Mutating a minibinder against a Listeria DNA repair methyltransferase

The target is methylated-DNA--[protein]-cysteine S-methyltransferase from Listeria.

Target sequence: MIEYDEFGPARLFFAVREDKLIFVSGCECGEKELQDWLAKHFPAEQTVRVELPVFREWLRAYFAGEKVGIPPYGLTGTAFQKQVWEALFEVHRGETISYTALAEKIGKKSAVRAVASAVGKNPLLIVCPCHRIIGKNGTLHGYRGGLAMKKRLLELEQSN

Starting minibinder: MSEKERIVKEKLEEKESYRKRTLERIKEVRKSGKPDAKELVKRLKRRLKSYERYIPESIKRVLQ

Structure prediction before any mutation:
Amino acid sequence: MIEYDEFGPARLFFAVREDKLIFVSGCECGEKELQDWLAKHFPAEQTVRVELPVFREWLRAYFAGEKVGIPPYGLTGTAFQKQVWEALFEVHRGETISYTALAEKIGKKSAVRAVASAVGKNPLLIVCPCHRIIGKNGTLHGYRGGLAMKKRLLELEQSN
Amino acid sequence: MSEKERIVKEKLEEKESYRKRTLERIKEVRKSGKPDAKELVKRLKRRLKSYERYIPESIKRVLQ
């Protein structure tokens, strides 16, 4: 059984499996995005909407500028994708690095486009901080939650 | 009242509100007759107990 909930007003949806966070949506289209993702990756699992107050509090604290840890999480993806996503946790609040620097960090300097593709498929928006990866010239490029959301997260992290 | 005391009071009120809503949901799920009702009630009860014991980091500093 997969449990899922909403955090508003941003309308972020998120899912928990075996007491681990497995998906965080973008803003404004979150429920459809979450349901489509669950249907693809866990088609046989029963899903239920419940209140998940611990992660709601994590999100509240994050948006309030409070220091937050990394909640228990589970990654769904290929070994390469997981390698990229695990490295994102090392990029701290208020920091940004380039896609090239991320690829170098994991020993994949020759595969920057593949690294960028994996960054774009990050299942755990905000928690796994793919919004902190930008182009060398400051260009945002892309974000699964949309560039408006990426810009807002970067602005929040700079002001705190 | 200090800012820390206000934060603690607000969190206790949130826990009580969550408890009330969750108990009401348990009653509704039991009445629904749905095939998954027993499993969902079990999870809601576990979640209620787990959150009752949860202490946010901001509160830990005040209580210790």

Every structure and binding outcome described here is a computer prediction rather than a laboratory measurement.

The first mutation is p.Arg21Glu. Arg21, in the binder's first helix, forms a salt bridge with target Glu51 and also lies near the like-charged target Arg56. The mutant ranks far lower than the starting design, which remains the current lead. It has no reliable pose on the target. Reversing the charge probably turns the attraction to Glu51 into repulsion, at a cost that relief near Arg56 cannot repay.

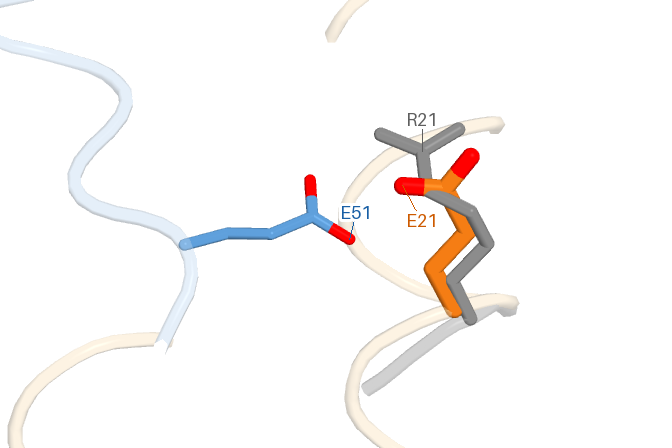
The p.Arg21Glu mutant laid onto the earlier design's pose near target Glu51, with the old side chain gray, the new one orange and target residues blue. In every panel, a dashed line is a polar contact in that particular model; the text follows the consensus of the predictions, so the two can differ.

On the same helix, p.Tyr18His replaces a ring that rests against target Glu51 and Pro53. This mutant also ranks far lower, and its placement is uncertain. Aromatic rings often stack well on proline, and the smaller, more polar histidine may cover this patch too poorly.

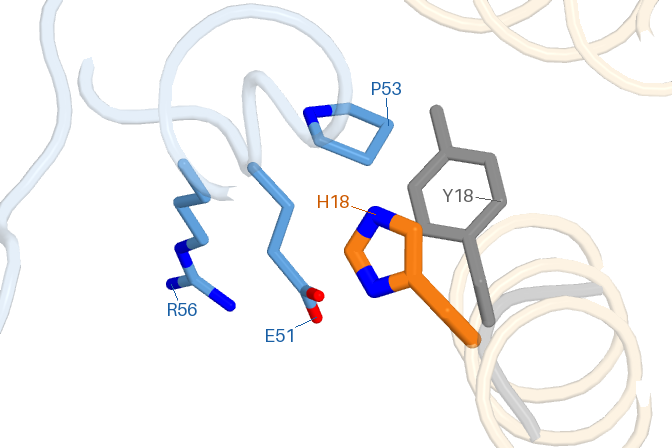
The p.Tyr18His mutant laid onto the earlier design's pose, with target Glu51, Pro53 and Arg56.

Binder Tyr51, in the second helix, also leans on target Pro53, and p.Tyr51Phe removes its hydroxyl. The result ranks lower than the current lead. Phe51 still meets Pro53 and adds target Val54, while binder Arg21 is no longer close to target Arg56. These contacts do not explain the drop, though tyrosine's polar tip seems to matter.

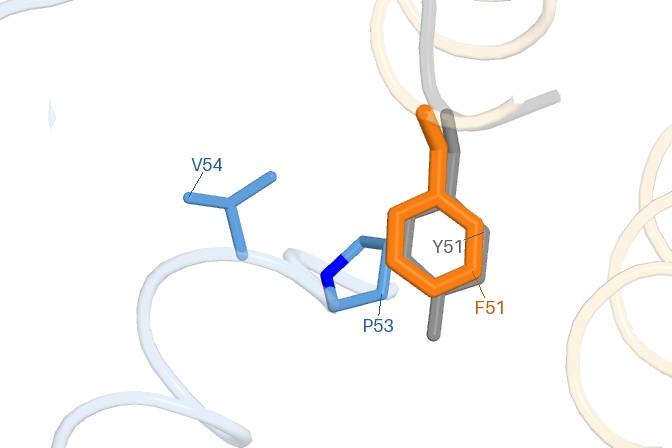
Close-up of p.Tyr51Phe with target Pro53 and Val54.

The mutation p.Leu40Ile alters a second-helix residue that sits against target Val48. It ranks lower. Ile40 keeps that contact and also reaches target Met1, so touching more of the target is no guarantee of improvement. Isoleucine branches right beside the backbone, which may suit the helix less well than leucine's shape.

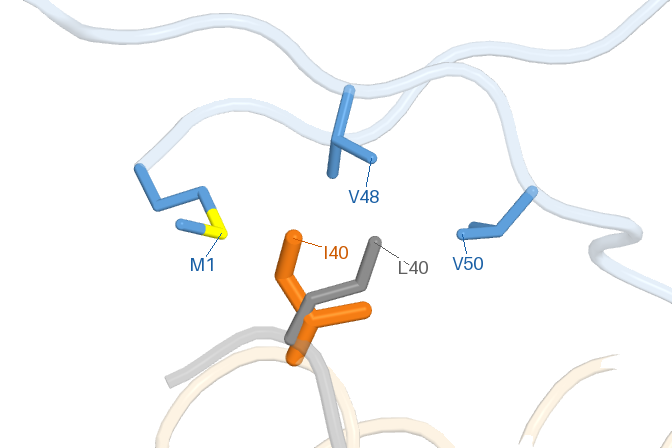
Close-up of p.Leu40Ile with target Met1, Val48 and Val50.

With p.Leu40Val, the same leucine against target Val48 gives way to a shorter side chain. A lower ranking follows, this time without a dependable pose. Valine shares isoleucine's early branch and has less reach, either of which could be unfavorable here.

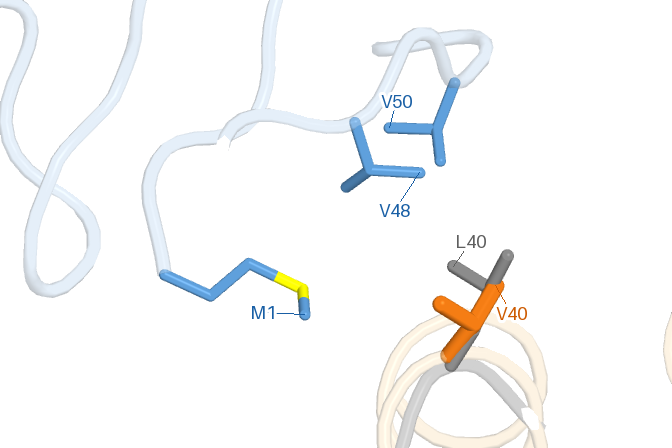
Close-up of p.Leu40Val with target Met1, Val48 and Val50.

Next, p.Leu40Gln puts a polar amide in place of the leucine touching target Val48. The mutant ranks far lower and cannot be placed with confidence. Glutamine fits helices well, so the likelier problem is its polarity beside a valine. Together, these substitutions suggest that both hydrophobicity and shape matter, and Leu40 stays.

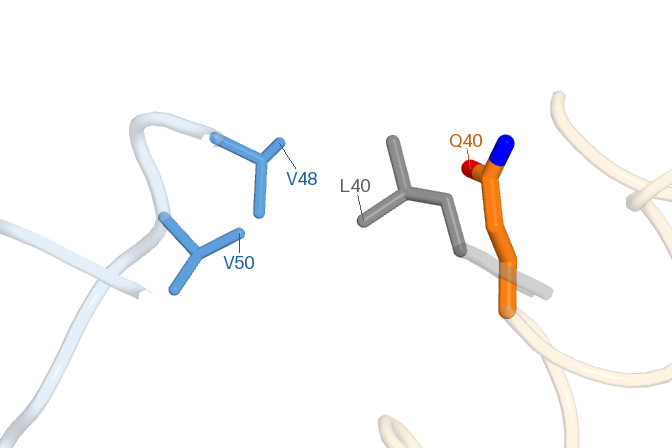
Close-up of p.Leu40Gln with target Val48 and Val50.

The mutation p.Tyr51Ile exchanges the second-helix ring on target Pro53 for an aliphatic side chain. Against the current lead it ranks far lower. No convincing binding arrangement emerges. Since phenylalanine was less damaging, the flat ring appears to do much of the work, and hydrophobicity alone seems insufficient.

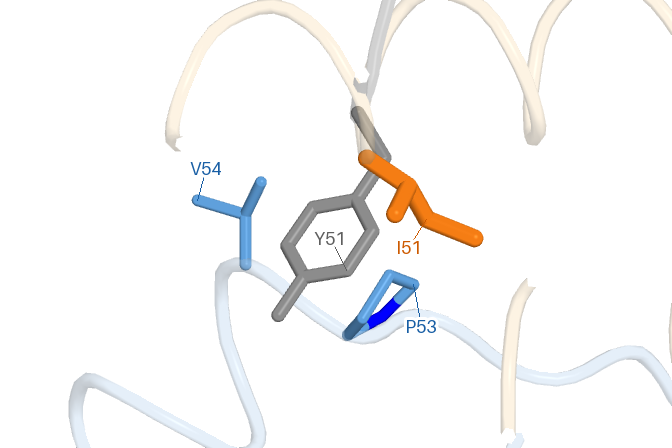
The p.Tyr51Ile mutant laid onto the earlier design's pose, with target Pro53 and Val54.

In p.Tyr18Arg, the tyrosine lying against target Glu51 and Pro53 becomes a long, positive residue. This ranks far lower too, with no trustworthy pose. Arginine could in principle pair with Glu51, but like histidine it probably fails to reproduce tyrosine's broad packing surface.

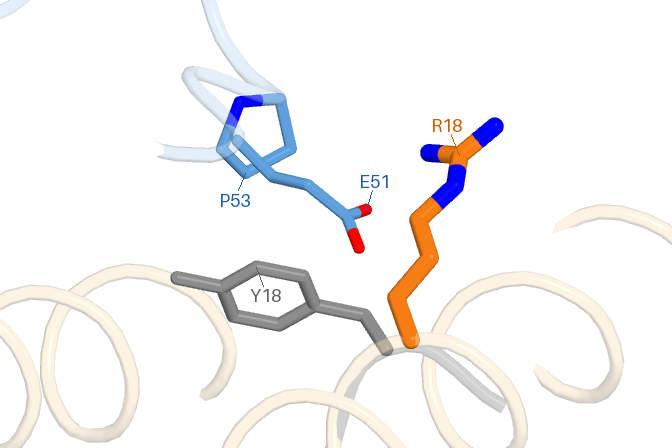
The p.Tyr18Arg mutant laid onto the earlier design's pose, with target Glu51 and Pro53.

The mutation p.Lys15Glu reverses a charge in the first helix, where Lys15 has no steady contact with the target. The mutant ranks higher and becomes the current lead. Glu15 makes no steady contact either, but the pose shifts. Binder Lys11 gains a salt bridge with target Glu66, binder Arg47 settles against target Val50, and binder Arg61 meets target Val68.

In exchange, binder Arg25 loses its hydrogen bond to the backbone of target Arg49, and binder Asp36 stops packing against target Gln46. Binder Arg21 is also no longer near target Arg56. The benefit is presumably indirect, perhaps arising from a changed charge balance along the helix that favors the new pose.

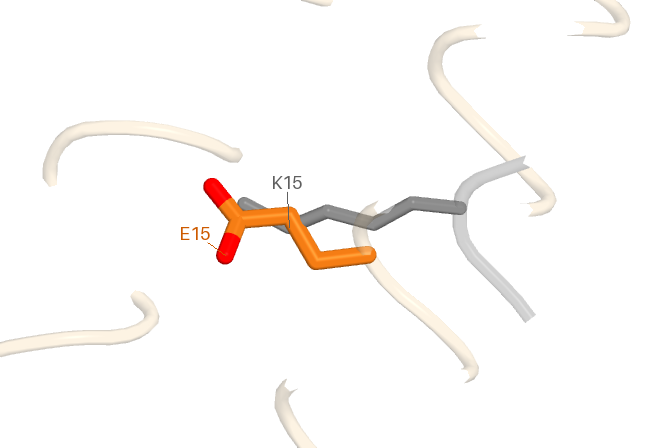
Close-up of p.Lys15Glu, with no target residue near enough to draw.

On this background comes p.Pro56Ala, in the second helix. Pro56 touched target Glu57 in the starting design but has no consistent contact in the current lead. The mutant ranks higher, so both mutations are carried forward.

Ala56 has no lasting contact of its own, yet neighboring binder Ile55 now rests on target Glu57. Binder Arg47 trades target Val50 for Leu52 and Pro53, and the salt bridge from binder Arg46 to target Asp19 disappears. Proline lacks the backbone hydrogen that helical bonding needs, so alanine plausibly allows a more regular helix.

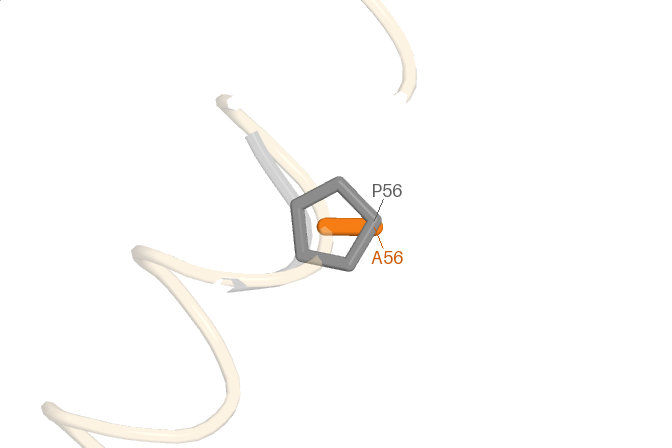
Close-up of p.Pro56Ala, with no target residue within drawing range.

The mutation p.Glu24Ala trims a first-helix glutamate that makes no steady target contact. The ranking is about the same, and the current lead is kept. Ala24 likewise stays clear of the target, and both residues suit a helix, which may explain the indifference.

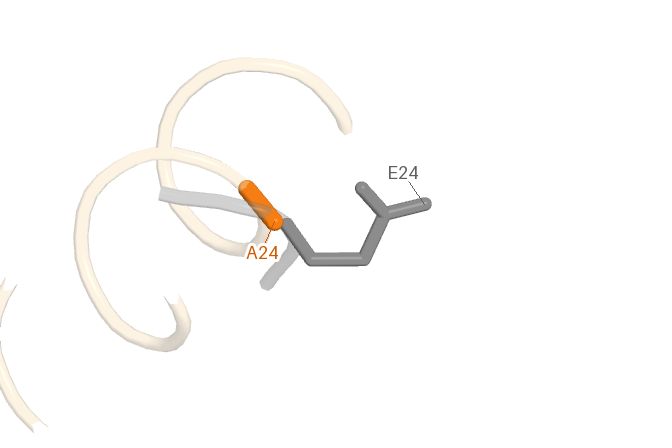
Close-up of p.Glu24Ala, with no target residue close enough to show.

Binder Ser50, in the second helix, only grazes target Val54, and p.Ser50Ala takes away its hydroxyl. The mutant ranks roughly level with the current lead and is not adopted. Ala50 brushes Val54 just as lightly, probably being too small to add useful packing.

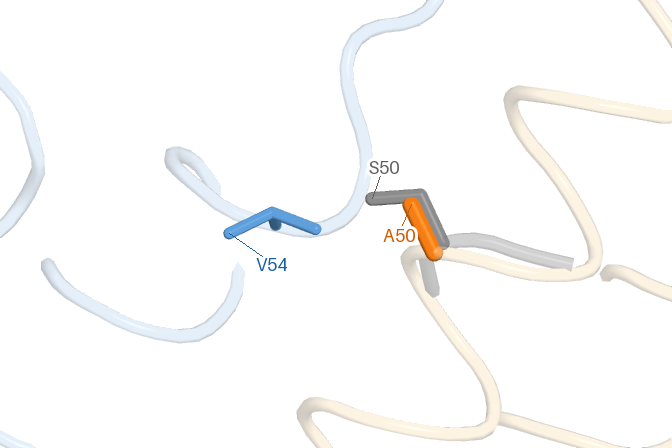
Close-up of p.Ser50Ala with target Val54.

Nearby, p.Arg47Tyr replaces an arginine that forms a salt bridge with target Glu3 and lies against target Leu52 and Pro53. It ranks far lower. Tyr47 hydrogen-bonds to Glu3 and packs against Glu3 and Leu52, but it lacks both the charge and the Pro53 contact. Binder Arg43 and Arg46 pick up salt bridges with target Glu3 and Asp19, respectively, without rescuing the mutant. Arginine's pairing of a positive tip with a long, flexible stem seems hard to replace here.

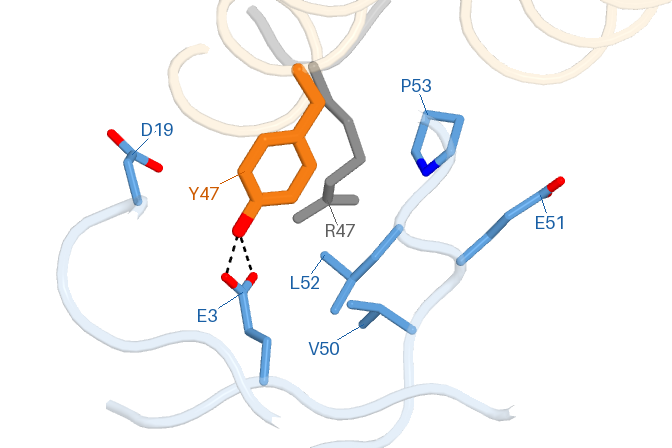
Close-up of p.Arg47Tyr with target Glu3, Asp19, Val50, Glu51, Leu52 and Pro53.

The mutation p.Glu10Tyr introduces a ring in the first helix, where Glu10 has no persistent target contact. This mutant ranks higher and takes over as the current lead, retaining p.Lys15Glu/p.Pro56Ala. Tyr10 packs against target Arg60, while binder Ile55 loses touch with target Glu57. An aromatic face can lie along an arginine's stem or its flat charged end, and this added contact is the likely source of the gain.

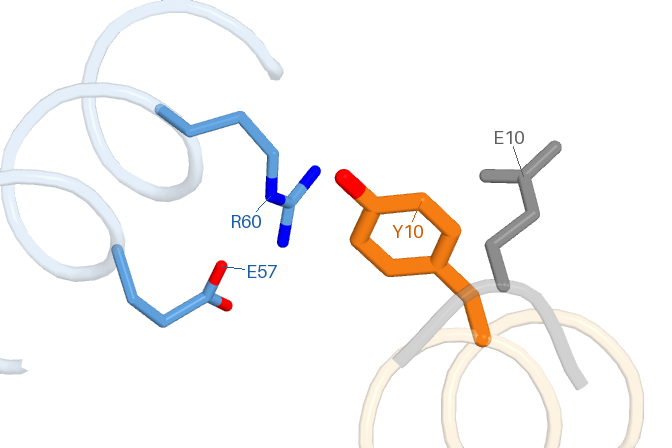
Close-up of p.Glu10Tyr with target Glu57 and Arg60.

With p.Ser17Asp, a negative charge enters the first helix at a serine with no regular target contact. The ranking is essentially unchanged, so Ser17 stays. Asp17 finds no steady partner on the target either. Unlike the change at binder position 15, this added negative charge brings no evident benefit.

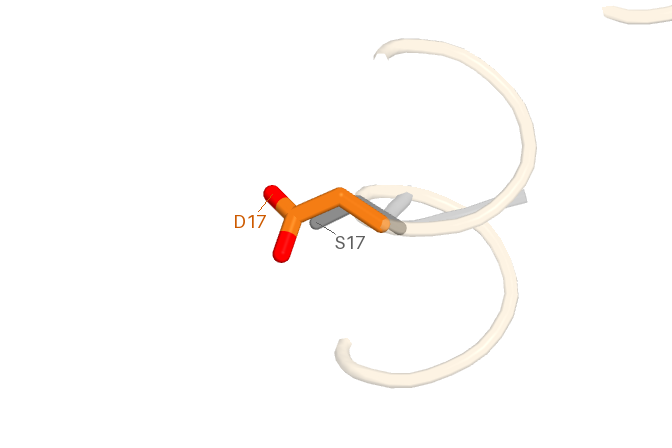
Close-up of p.Ser17Asp, with no target residue near enough to appear.

The mutation p.Tyr18Pro removes the aromatic ring that still rests on target Glu51 and Pro53. The mutant ranks far lower, and its position on the target is unresolved. As with histidine and arginine, losing tyrosine's packing is the likely cause, and proline may also distort the first helix.

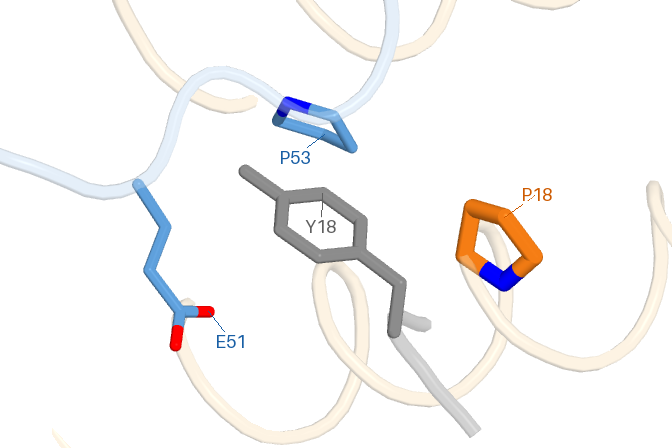
Close-up of p.Tyr18Pro with target Glu51 and Pro53.

The best design overall is p.Glu10Tyr/p.Lys15Glu/p.Pro56Ala. It ranks far higher than the starting design, and its interface is predicted with confidence.

Final minibinder: MSEKERIVKYKLEEEESYRKRTLERIKEVRKSGKPDAKELVKRLKRRLKSYERYIAESIKRVLQ

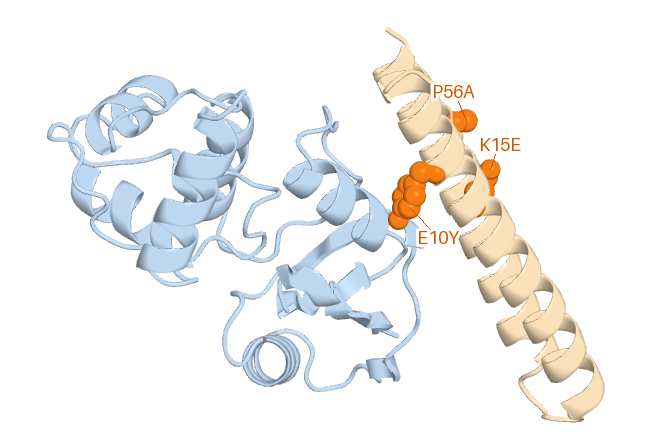
The whole final complex, with the target pale blue, the binder pale orange and the side chains that differ from the start as orange spheres.

For this target, the predictions favor aromatic side chains along the helix bearing Pro53, Val54, Glu57, Trp58 and Arg60. Binder Tyr18 covers target Glu51 and Pro53, and binder Tyr51 covers Pro53 and Val54. Every replacement tried at either position ranks lower. Binder Tyr10 adds a ring against target Arg60, while binder Tyr54, which was not varied, lies on target Val54, Glu57 and Trp58.

Around these rings, the predictions favor positive residues facing the target's acidic side chains, especially binder Arg21 at target Glu51 and binder Arg47 at target Glu3. In the final model, binder Lys11 also pairs with target Glu57 and Glu66, and binder Arg46 again pairs with target Asp19. Binder Arg43 rests on target Met1, and binder Arg61 on target Lys67 and Val68, although these further contacts were not tested by mutation.

Away from direct contact, binder Glu15 and Ala56 are preferred, while the changes tried at 17, 24 and 50 make little difference. Leucine is the favored residue at binder position 40, as judged in the starting pose, though it is not among the final contacts. The predictions argue against polar or early-branching side chains there, against giving up the tyrosines at 18 and 51, against removing the positive charge at 21 or 47, and against proline at the helical positions tested.